The target is WD repeat domain 11 from Euteleostomi: MIANGKLAEGVQLLCLIDKAADACRYLQTYGEWNRAAWLAKVRLNPCESSDVLKRWAEHLCSPQVNQKSKAILVLLSLGCFYRVGEMLHSMRQFDRAALFIEACLKYGVMESLTFVAHKLIEAAFLDYARLLRTLGLREGAALWASRAGTAGEALMEELQREERLDYIF

The starting minibinder is: MDAEYLPRQVEKYVDSGDPDSDVFDMVFDFFVDNPDDDDDEDEDEFEELLFQILDILIEAARR

Predicted complex (target, then binder):
């Protein structure tokens, strides 16, 4: 195991000879993820910096680390908004996932035409509609279900049936 | 550093409407520039702060 003093000296030397990308990899190998990220932003071009930060996000999402909130921050800084929406949804943050995805679609910063992106959008809207239903917010649930494609049609029918039952009782 | 500093800066950015600013880079720079030497990460406080920032951005987008 290399001592921190020798790691810092190695990183400084690599930066002096214009090999900062290698320095970032050394920092990541020794678990210095914050320092690698800082160095990437200061010294690397956007493409190289993106690679460093993507490796950090993968590390943060790993089962052993499982720091999803930090991973979301890294992904936001990269403009990886699809992955942010996906992570929010996987964390069962259904209100934030649906509202964040809606915002991204409004501003044209999220791809919506691929099969994969379309399925995430519908799942997020559907799960938000289900959350609103459990909270008794039937009008909101219907609105978001109407935007969730075919799966939302079934929920719409359930909501209408529940409304008729409330009038009877 | 004040716990309300970062949310307040995000609100200022949103209210200014500066198209050349990237609020996510500002939030990222704040966390990277303040490394925590503590091996125990306060994930719940970090999560709450990040969600506050996201909620501000979502609210602005819905205006």
């Amino acid at each position: 195991m290399i001592a921190n003093g020798k790691l810092a000296e190695g990183v400084q030397l690599l930066c002096l000879i214009d090999k900062a990308a290698d320095a970032c990899r050394y920092l990541q190998t020794y678990g210095e993820w914050n320092r690698a990220a800082w160095l990437a932003k200061v010294r690397l071009n956007p493409c190289e910096s993106s690679d460093v930060l993507k490796r950090w996000a993968e590390h943060l999402c790993s089962p052993q680390v499982n720091q999803k909130s930090k991973a979301i921050l890294v992904l936001l800084s990269l403009g990886c908004f699809y992955r942010v929406g996906e992570m929010l949804h996987s964390m069962r943050q259904f209100d934030r996932a649906a509202l964040f995805i809606e915002a991204c679609l409004k501003y044209g910063v999220m791809e919506s035409l691929t099969f994969v992106a379309h399925k995430l959008i519908e799942a997020a809207f559907l799960d938000y509609a289900r959350l609103l239903r459990t909270l008794g917010l039937r009008e909101g649930a219907a609105l978001w279900a109407s935007r969730a494609g075919t799966a939302g049609e079934a929920l719409m029918e359930e909501l209408q049936r529940e409304e008729r039952l409330d009038y009877i009782f | 550093m004040d716990a309300e500093y970062l949310p307040r800066q995000v609100e200022k950015y949103v209210d200014s409407g500066d198209p050349d600013s990237d609020v996510f880079d500002m939030v990222f720079d704040f966390f990277v520039d303040n490394p925590d030497d503590d091996d125990d990460e306060d994930e719940d406080e970090f999560e709450e702060l990040l969600f506050q920032i996201l909620d501000i951005l979502i609210e602005a987008a819905r205006r």

All structures and binding outcomes here are computed predictions, not measurements.

After V23T/F24E/F46A, how well does this binder bind? Probably about as well as the starting design, which remains the baseline. Position 23 has no stable target contact either way. Glu24 gives up Phe24's packing against target Leu76 and Phe81, while Ala46 still meets target Ser69 and Lys70. The binder shifts, and its Phe28 and Val32 leave target Trp56. The contacts do not explain why these losses are tolerated.

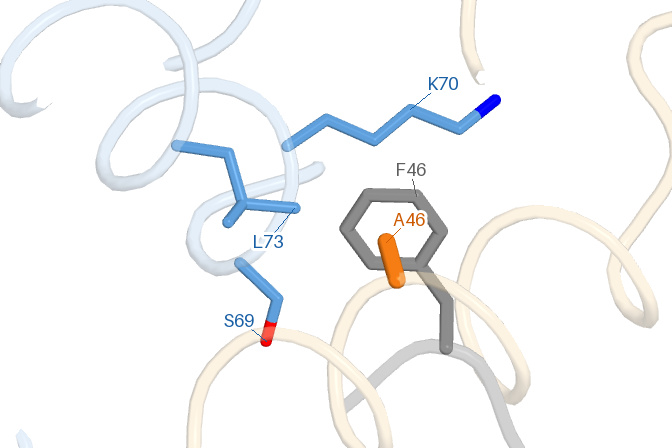
F46A is shown with the old side chain in gray, the new in orange, and target Ser69, Lys70 and Leu73 in blue. These views use one predicted model apiece and draw its polar contacts as dashes; a bond that most other predictions lack is treated as absent in the text.

If V23T is introduced alone, does binding go down? No, it is predicted to hold steady. Neither valine nor threonine at this helix 2 position engages the target consistently, which may explain the indifference. The baseline keeps Val23.

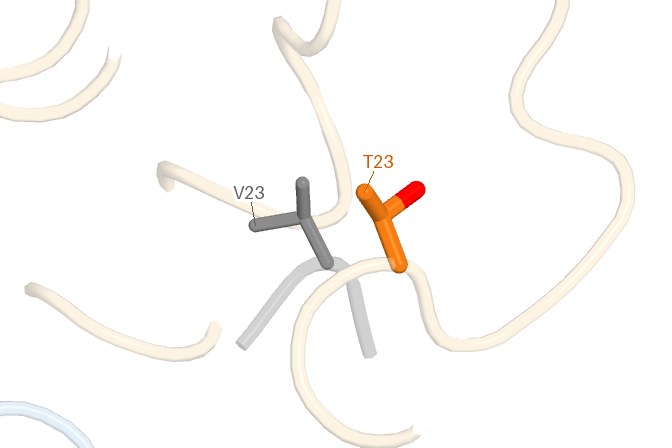
V23T is shown with the old binder overlaid on the new pose and no target residue nearby.

Is L50Y cause for worry? Yes, predicted binding is far worse. Leu50, in helix 3, rests against target Ser69 and Ile72, whereas the mutant cannot be placed reliably on the target. A rigid aromatic ring may be too bulky for this spot.

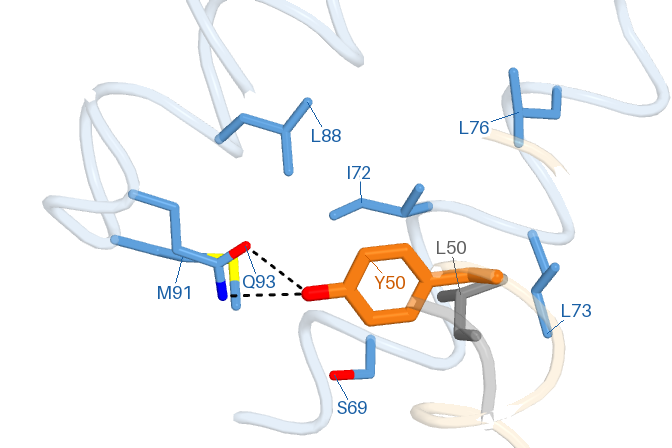
L50Y is shown among target residues including Ser69, Ile72 and Leu73.

What is the binding outcome of E47K? No meaningful shift is predicted. Glu47 in helix 3 only grazes target Ser69 and Met91, while lysine packs against Ser69. Elsewhere, binder Phe51 gains target Leu88, but binder Asp25 loses its salt bridge to target Lys41. Such gains and losses may cancel, and the baseline stands.

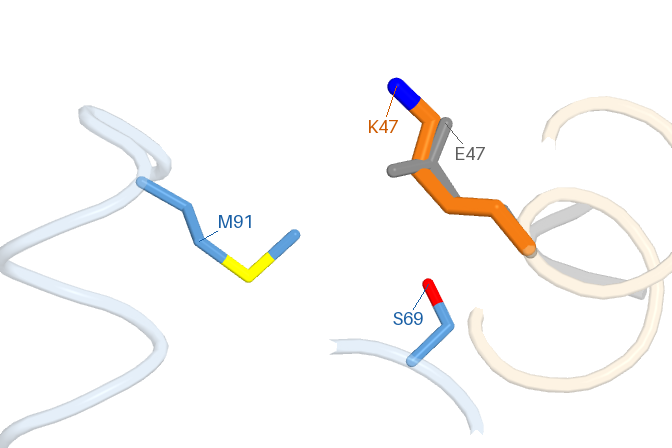
E47K is shown beside target Ser69 and Met91.

How well does the F28M/L50T/F51H mutant bind? Probably less well than the baseline. In helix 2, Met28 keeps Phe28's contacts with target Leu53, Trp56, Val74 and Ser77 but loses Lys41 and Leu73. Thr50 stays against target Ile72, reaches Leu73 and hydrogen bonds to the Ser69 backbone. His51 retains Phe51's packing against target Gln93 and Arg96, adding a hydrogen bond to Gln93. The polar bonds may not repay the lost hydrophobic surface, though no single mutation can be blamed.

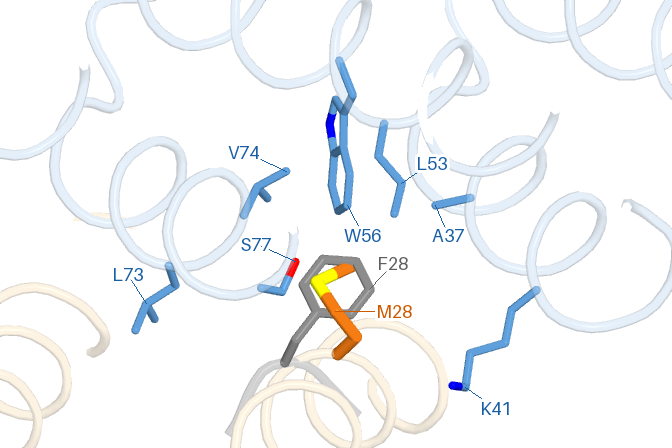
F28M is shown among target residues including Lys41, Leu53, Trp56 and Leu73.

Does binding drop with L50I? No, it is expected to stay level, so Leu50 remains. Isoleucine trades target Ser69 and Ile72 for Leu73, and binder Leu54 picks up target Leu76. An aliphatic side chain of leucine's size seems to fit where tyrosine does not.

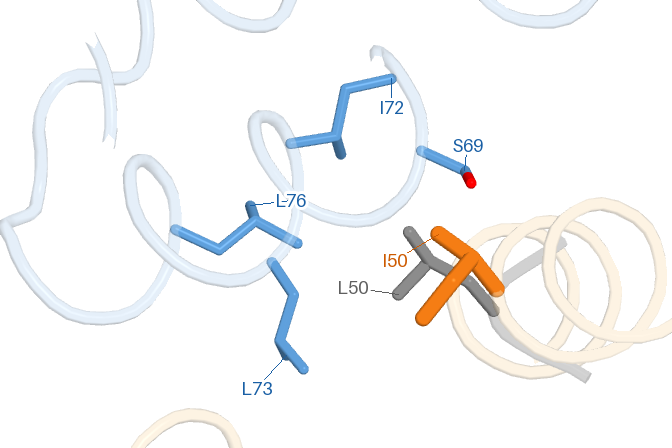
L50I is shown with target Ser69, Ile72, Leu73 and Leu76.

Should we worry about D40P/F46A? No, it is predicted to enhance binding, and this mutant becomes the baseline. Loop position 40 has no lasting target contact before or after, and Ala46 in helix 3 touches target Ser69 and Lys70 as phenylalanine does. Binder Phe28 and Val32 lose target Trp56, and binder Asp29 loses its salt bridge to target Lys41, so the contacts do not explain the gain. Proline may stiffen the loop, but neither mutation is tested alone.

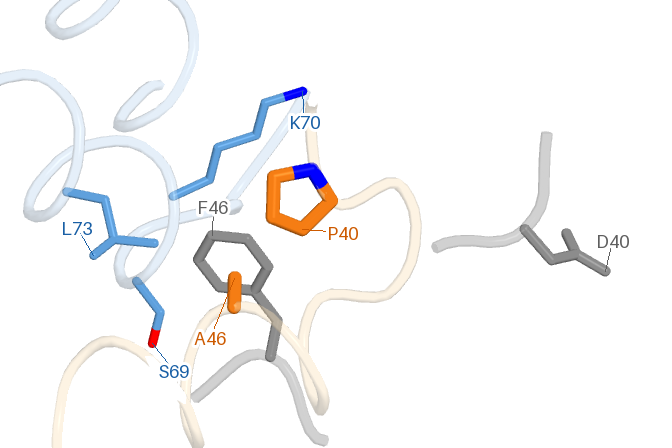
D40P/F46A is shown with target Ser69, Lys70 and Leu73.

What does D20I/M26L/F28Y do to binding? The prediction is an improvement, and all three helix 2 mutations are carried forward. Unlike Asp20, Ile20 packs against target Tyr107, while position 26 still lacks a stable contact. Phe28 only brushes target Ser77 in the baseline, but Tyr28 lies against Lys41, Leu53 and Ser77 and hydrogen bonds to Ser49, suggesting a site suited to a ring with a polar tip. Binder Asp29 and Asp33 also form salt bridges to target Lys41. The credit belongs to the set.

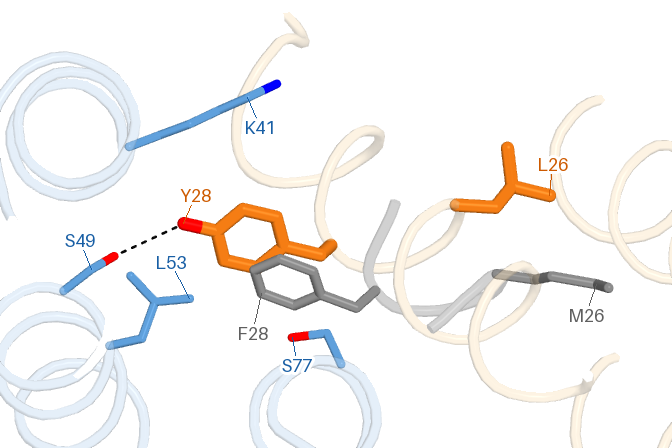
M26L/F28Y is shown near target Lys41, Ser49, Leu53 and Ser77, with the old binder overlaid on the new pose.

After L50F, how does the binder fare? Its predicted binding is much worse. Leu50 now nestles against target Ser69, Ile72 and Leu73, and phenylalanine leaves no trustworthy bound arrangement. Since tyrosine does likewise, the likely problem is the ring rather than the hydroxyl.

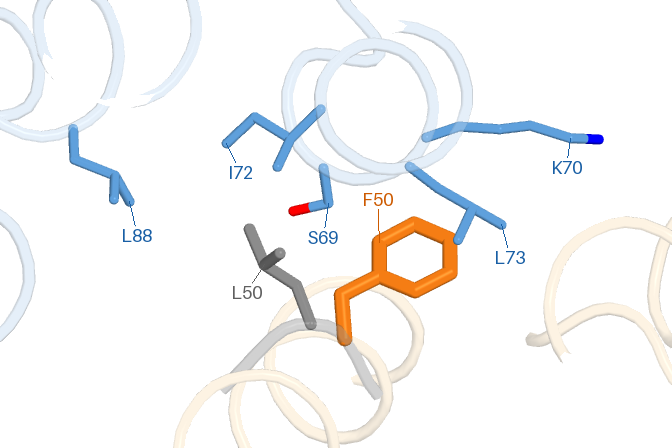
L50F is shown among target residues including Ser69, Ile72 and Leu73.

If we introduce A46V, does binding fall? Yes, it is predicted to drop. Valine keeps alanine's contacts with target Ser69 and Lys70, but binder Phe31, Val32 and Leu49 lose target Lys70, Trp38 and Leu73, respectively. The larger phenylalanine is accommodated in the starting design, so valine's branching near the helix backbone may matter more than its size.

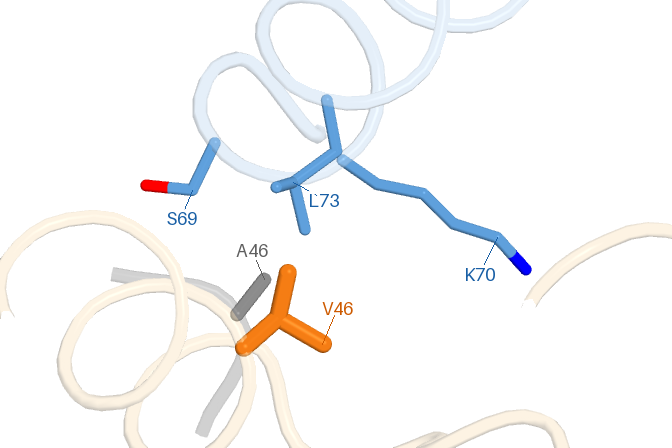
A46V is shown with target Ser69, Lys70 and Leu73.

Might V27I harm binding? No, it is predicted to help, and Ile27 joins the baseline. Val27 in helix 2 touches target Ser77, while isoleucine also reaches Leu76, and neighboring binder Tyr28 gains target Leu78. The extra carbon plausibly fills out this largely hydrophobic patch.

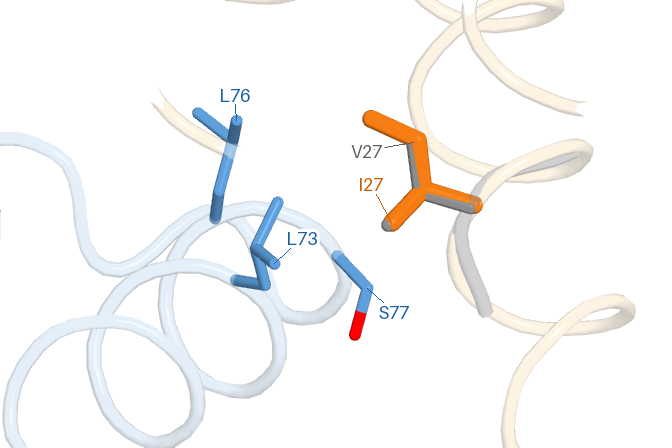
V27I is shown with target Leu73, Leu76 and Ser77.

What is the effect of D15R? Computed binding shows no real change, and Asp15 stays. Neither side chain at this helix 1 position holds a contact with the target, which probably explains why reversing the charge matters little.

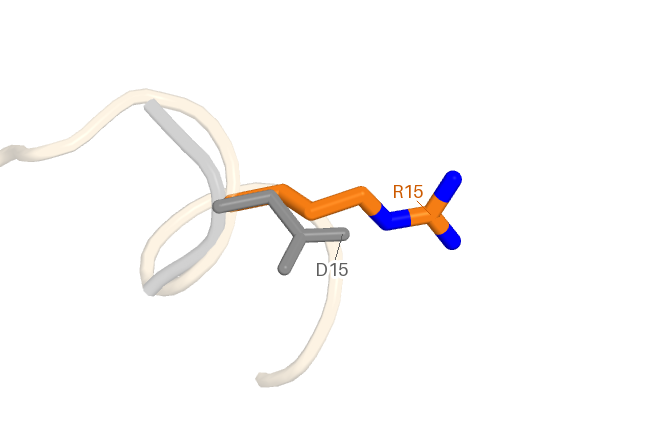
D15R is shown with no target residue close enough to draw.

With E47Y, how well does the binder bind? Probably about as well as before, so the mutation is not kept. Glu47 skims target Ser69 and Met91, and tyrosine merely skims Ser69, Gln93 and Arg96. Binder Phe31 gains target Trp56 and binder Phe51 gains target Leu88, without evident benefit. Taken with E47K, this suggests a tolerant edge position.

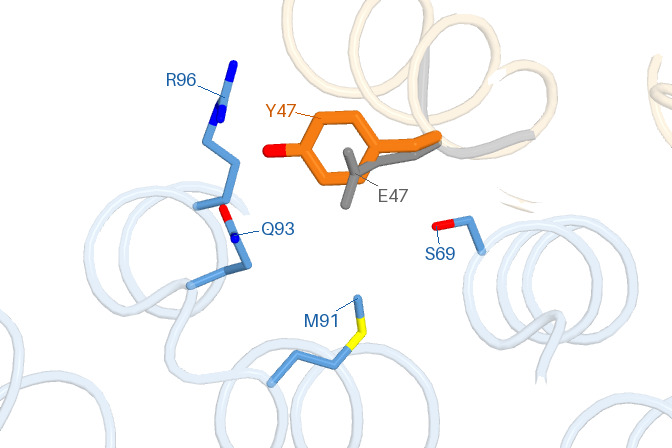
E47Y is shown with target Ser69, Met91, Gln93 and Arg96.

Does I20L/E43P/L49K lower binding? Yes, predicted binding drops sharply. Positions 20 and 49 still touch target Tyr107 and Leu73, respectively, although Lys49 brings a charge to a hydrophobic partner. Glu43, early in helix 3, packs against target Gln67 and Ser69 and hydrogen bonds to the Lys68 and Ser69 backbone and the Ser69 side chain. Proline loses all of this, and binder Tyr28 also loses its bond to target Ser49. E43P is a plausible cause, but it is not isolated.

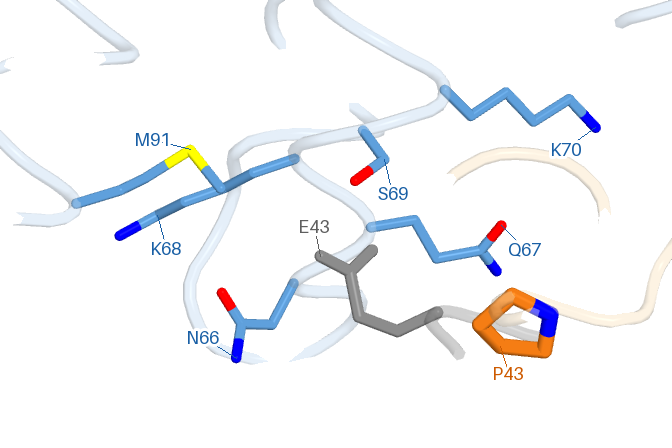
E43P is shown near target residues including Gln67, Lys68 and Ser69.

Should P35A concern us? Yes, binding is predicted to worsen. Alanine preserves this loop position's contact with target Asn34, yet binder Ile20 stops packing against target Tyr107, and the backbones of binder Leu57 and Ala61 lose their hydrogen bonds to it. Proline's rigidity may help orient distant parts of the binder.

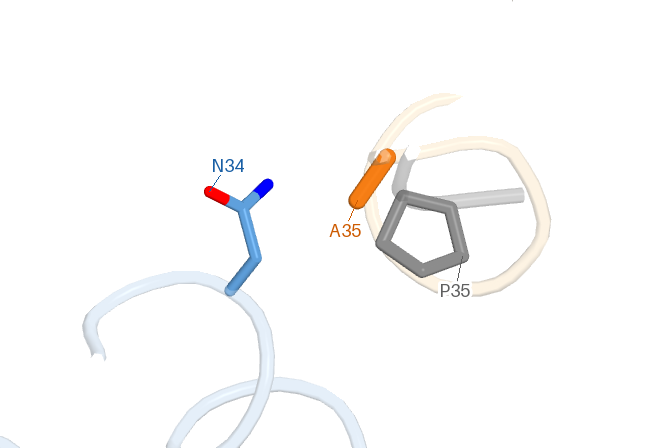
P35A is shown beside target Asn34.

What outcome does D39H give? Predicted binding improves, making this mutant the baseline. Asp39, in the loop, hydrogen bonds to target Asn34 and forms a salt bridge with Lys70, whereas histidine scarcely reaches Lys70. Meanwhile, binder Phe31 gains target Trp56, and binder Pro35 gains target Arg35 and Trp38. Releasing the polar contacts may let the neighboring segment settle against the tryptophans.

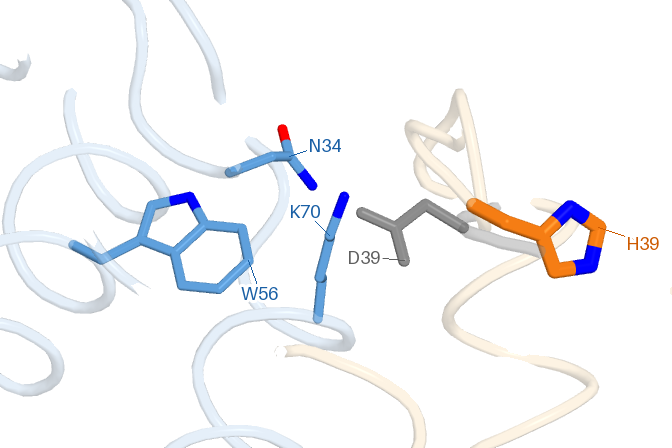
D39H is shown with target Asn34, Trp56 and Lys70.

After V32P, how well does the binder bind? Probably less well than before. Val32 packs against target Ala37 and Lys41, while proline keeps Ala37 and meets Lys41 through a backbone hydrogen bond. Binder Asp29 and Asp33 lose their salt bridges to that lysine, and binder Pro35 leaves target Asn34. Lacking an amide hydrogen, proline may distort helix 2.

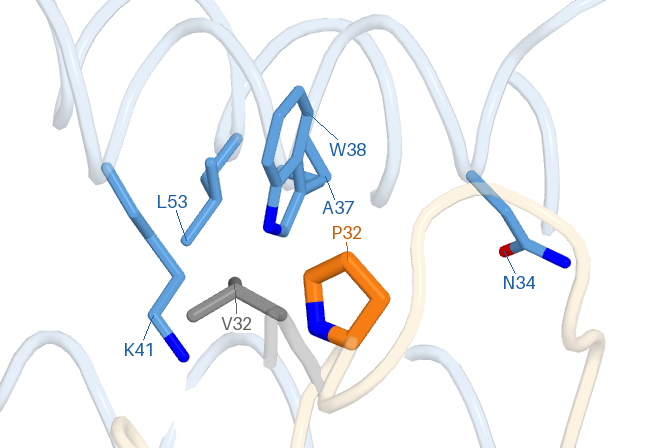
V32P is shown among target residues including Asn34, Ala37 and Lys41.

If A46R/F51L/A61H goes in, does binding go down? Yes, the predicted loss is large. In the baseline's helix 3, Ala46 meets target Ser69 and Lys70, Phe51 meets target Gln93 and Arg96, and Ala61 meets target Ala103 and Tyr107. The mutant has no dependable placement. Crowding at the alanine sites or repulsion between Arg46 and target Lys70 could contribute, but the mutations cannot be separated.

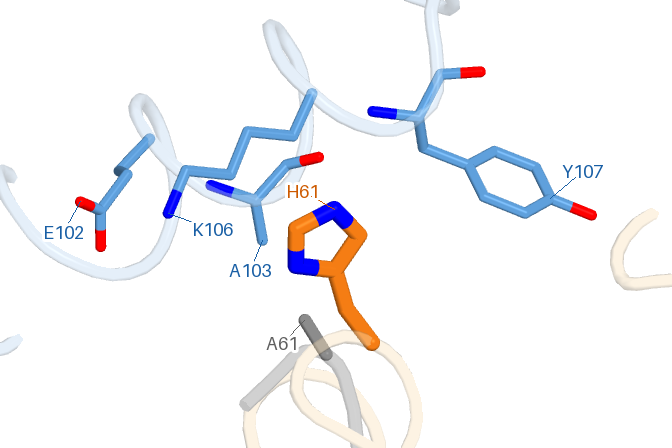
A61H is shown with target Glu102, Ala103, Lys106 and Tyr107.

The best design overall carries D20I/M26L/V27I/F28Y/D39H/D40P/F46A, has a confidently modelled interface, and is predicted to bind far better than the start: MDAEYLPRQVEKYVDSGDPISDVFDLIYDFFVDNPDDDHPEDEDEAEELLFQILDILIEAARR

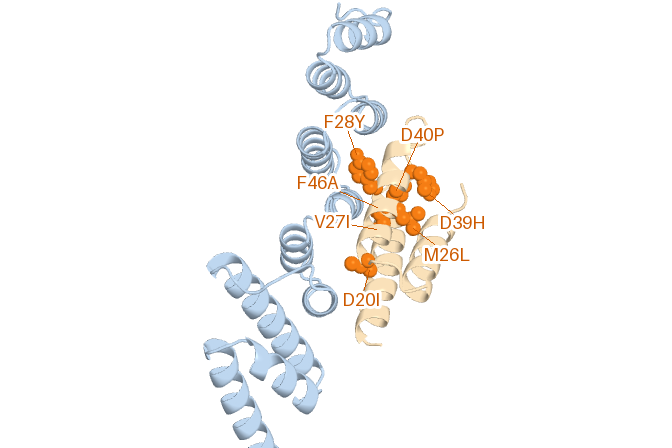
The final complex is shown with the target in pale blue, the binder in pale orange and the mutated side chains as orange spheres.

For this target, the predictions favor two helices with hydrophobic contact faces bordered by acidic residues. On helix 2, they favor aliphatic Ile20 against target Tyr107, Ile27 against target Leu76 and Ser77, and aromatic Tyr28 and Phe31 near target Leu53 and Trp56, with the tyrosine bonding to target Ser49. Binder Val32 packs beside target Lys41, which pairs with binder Asp29 and Asp33. In the loop, they favor Pro35 against target Asn34, Arg35 and Trp38, and histidine over aspartate at 39.

On helix 3, the favored design uses Glu43 to hydrogen bond with target Lys68 and Ser69, small alanines at 46 and 61, and a medium aliphatic side chain at 50. Binder Leu49, Phe51, Leu54 and Ile58 extend the packing, while binder Asp55 and Arg62 pair with target Arg96 and Glu102. The predictions argue against aromatic rings at binder position 50, valine at 46, proline at 32 and alanine at 35, and, less certainly, against losing Glu43 or enlarging Ala61.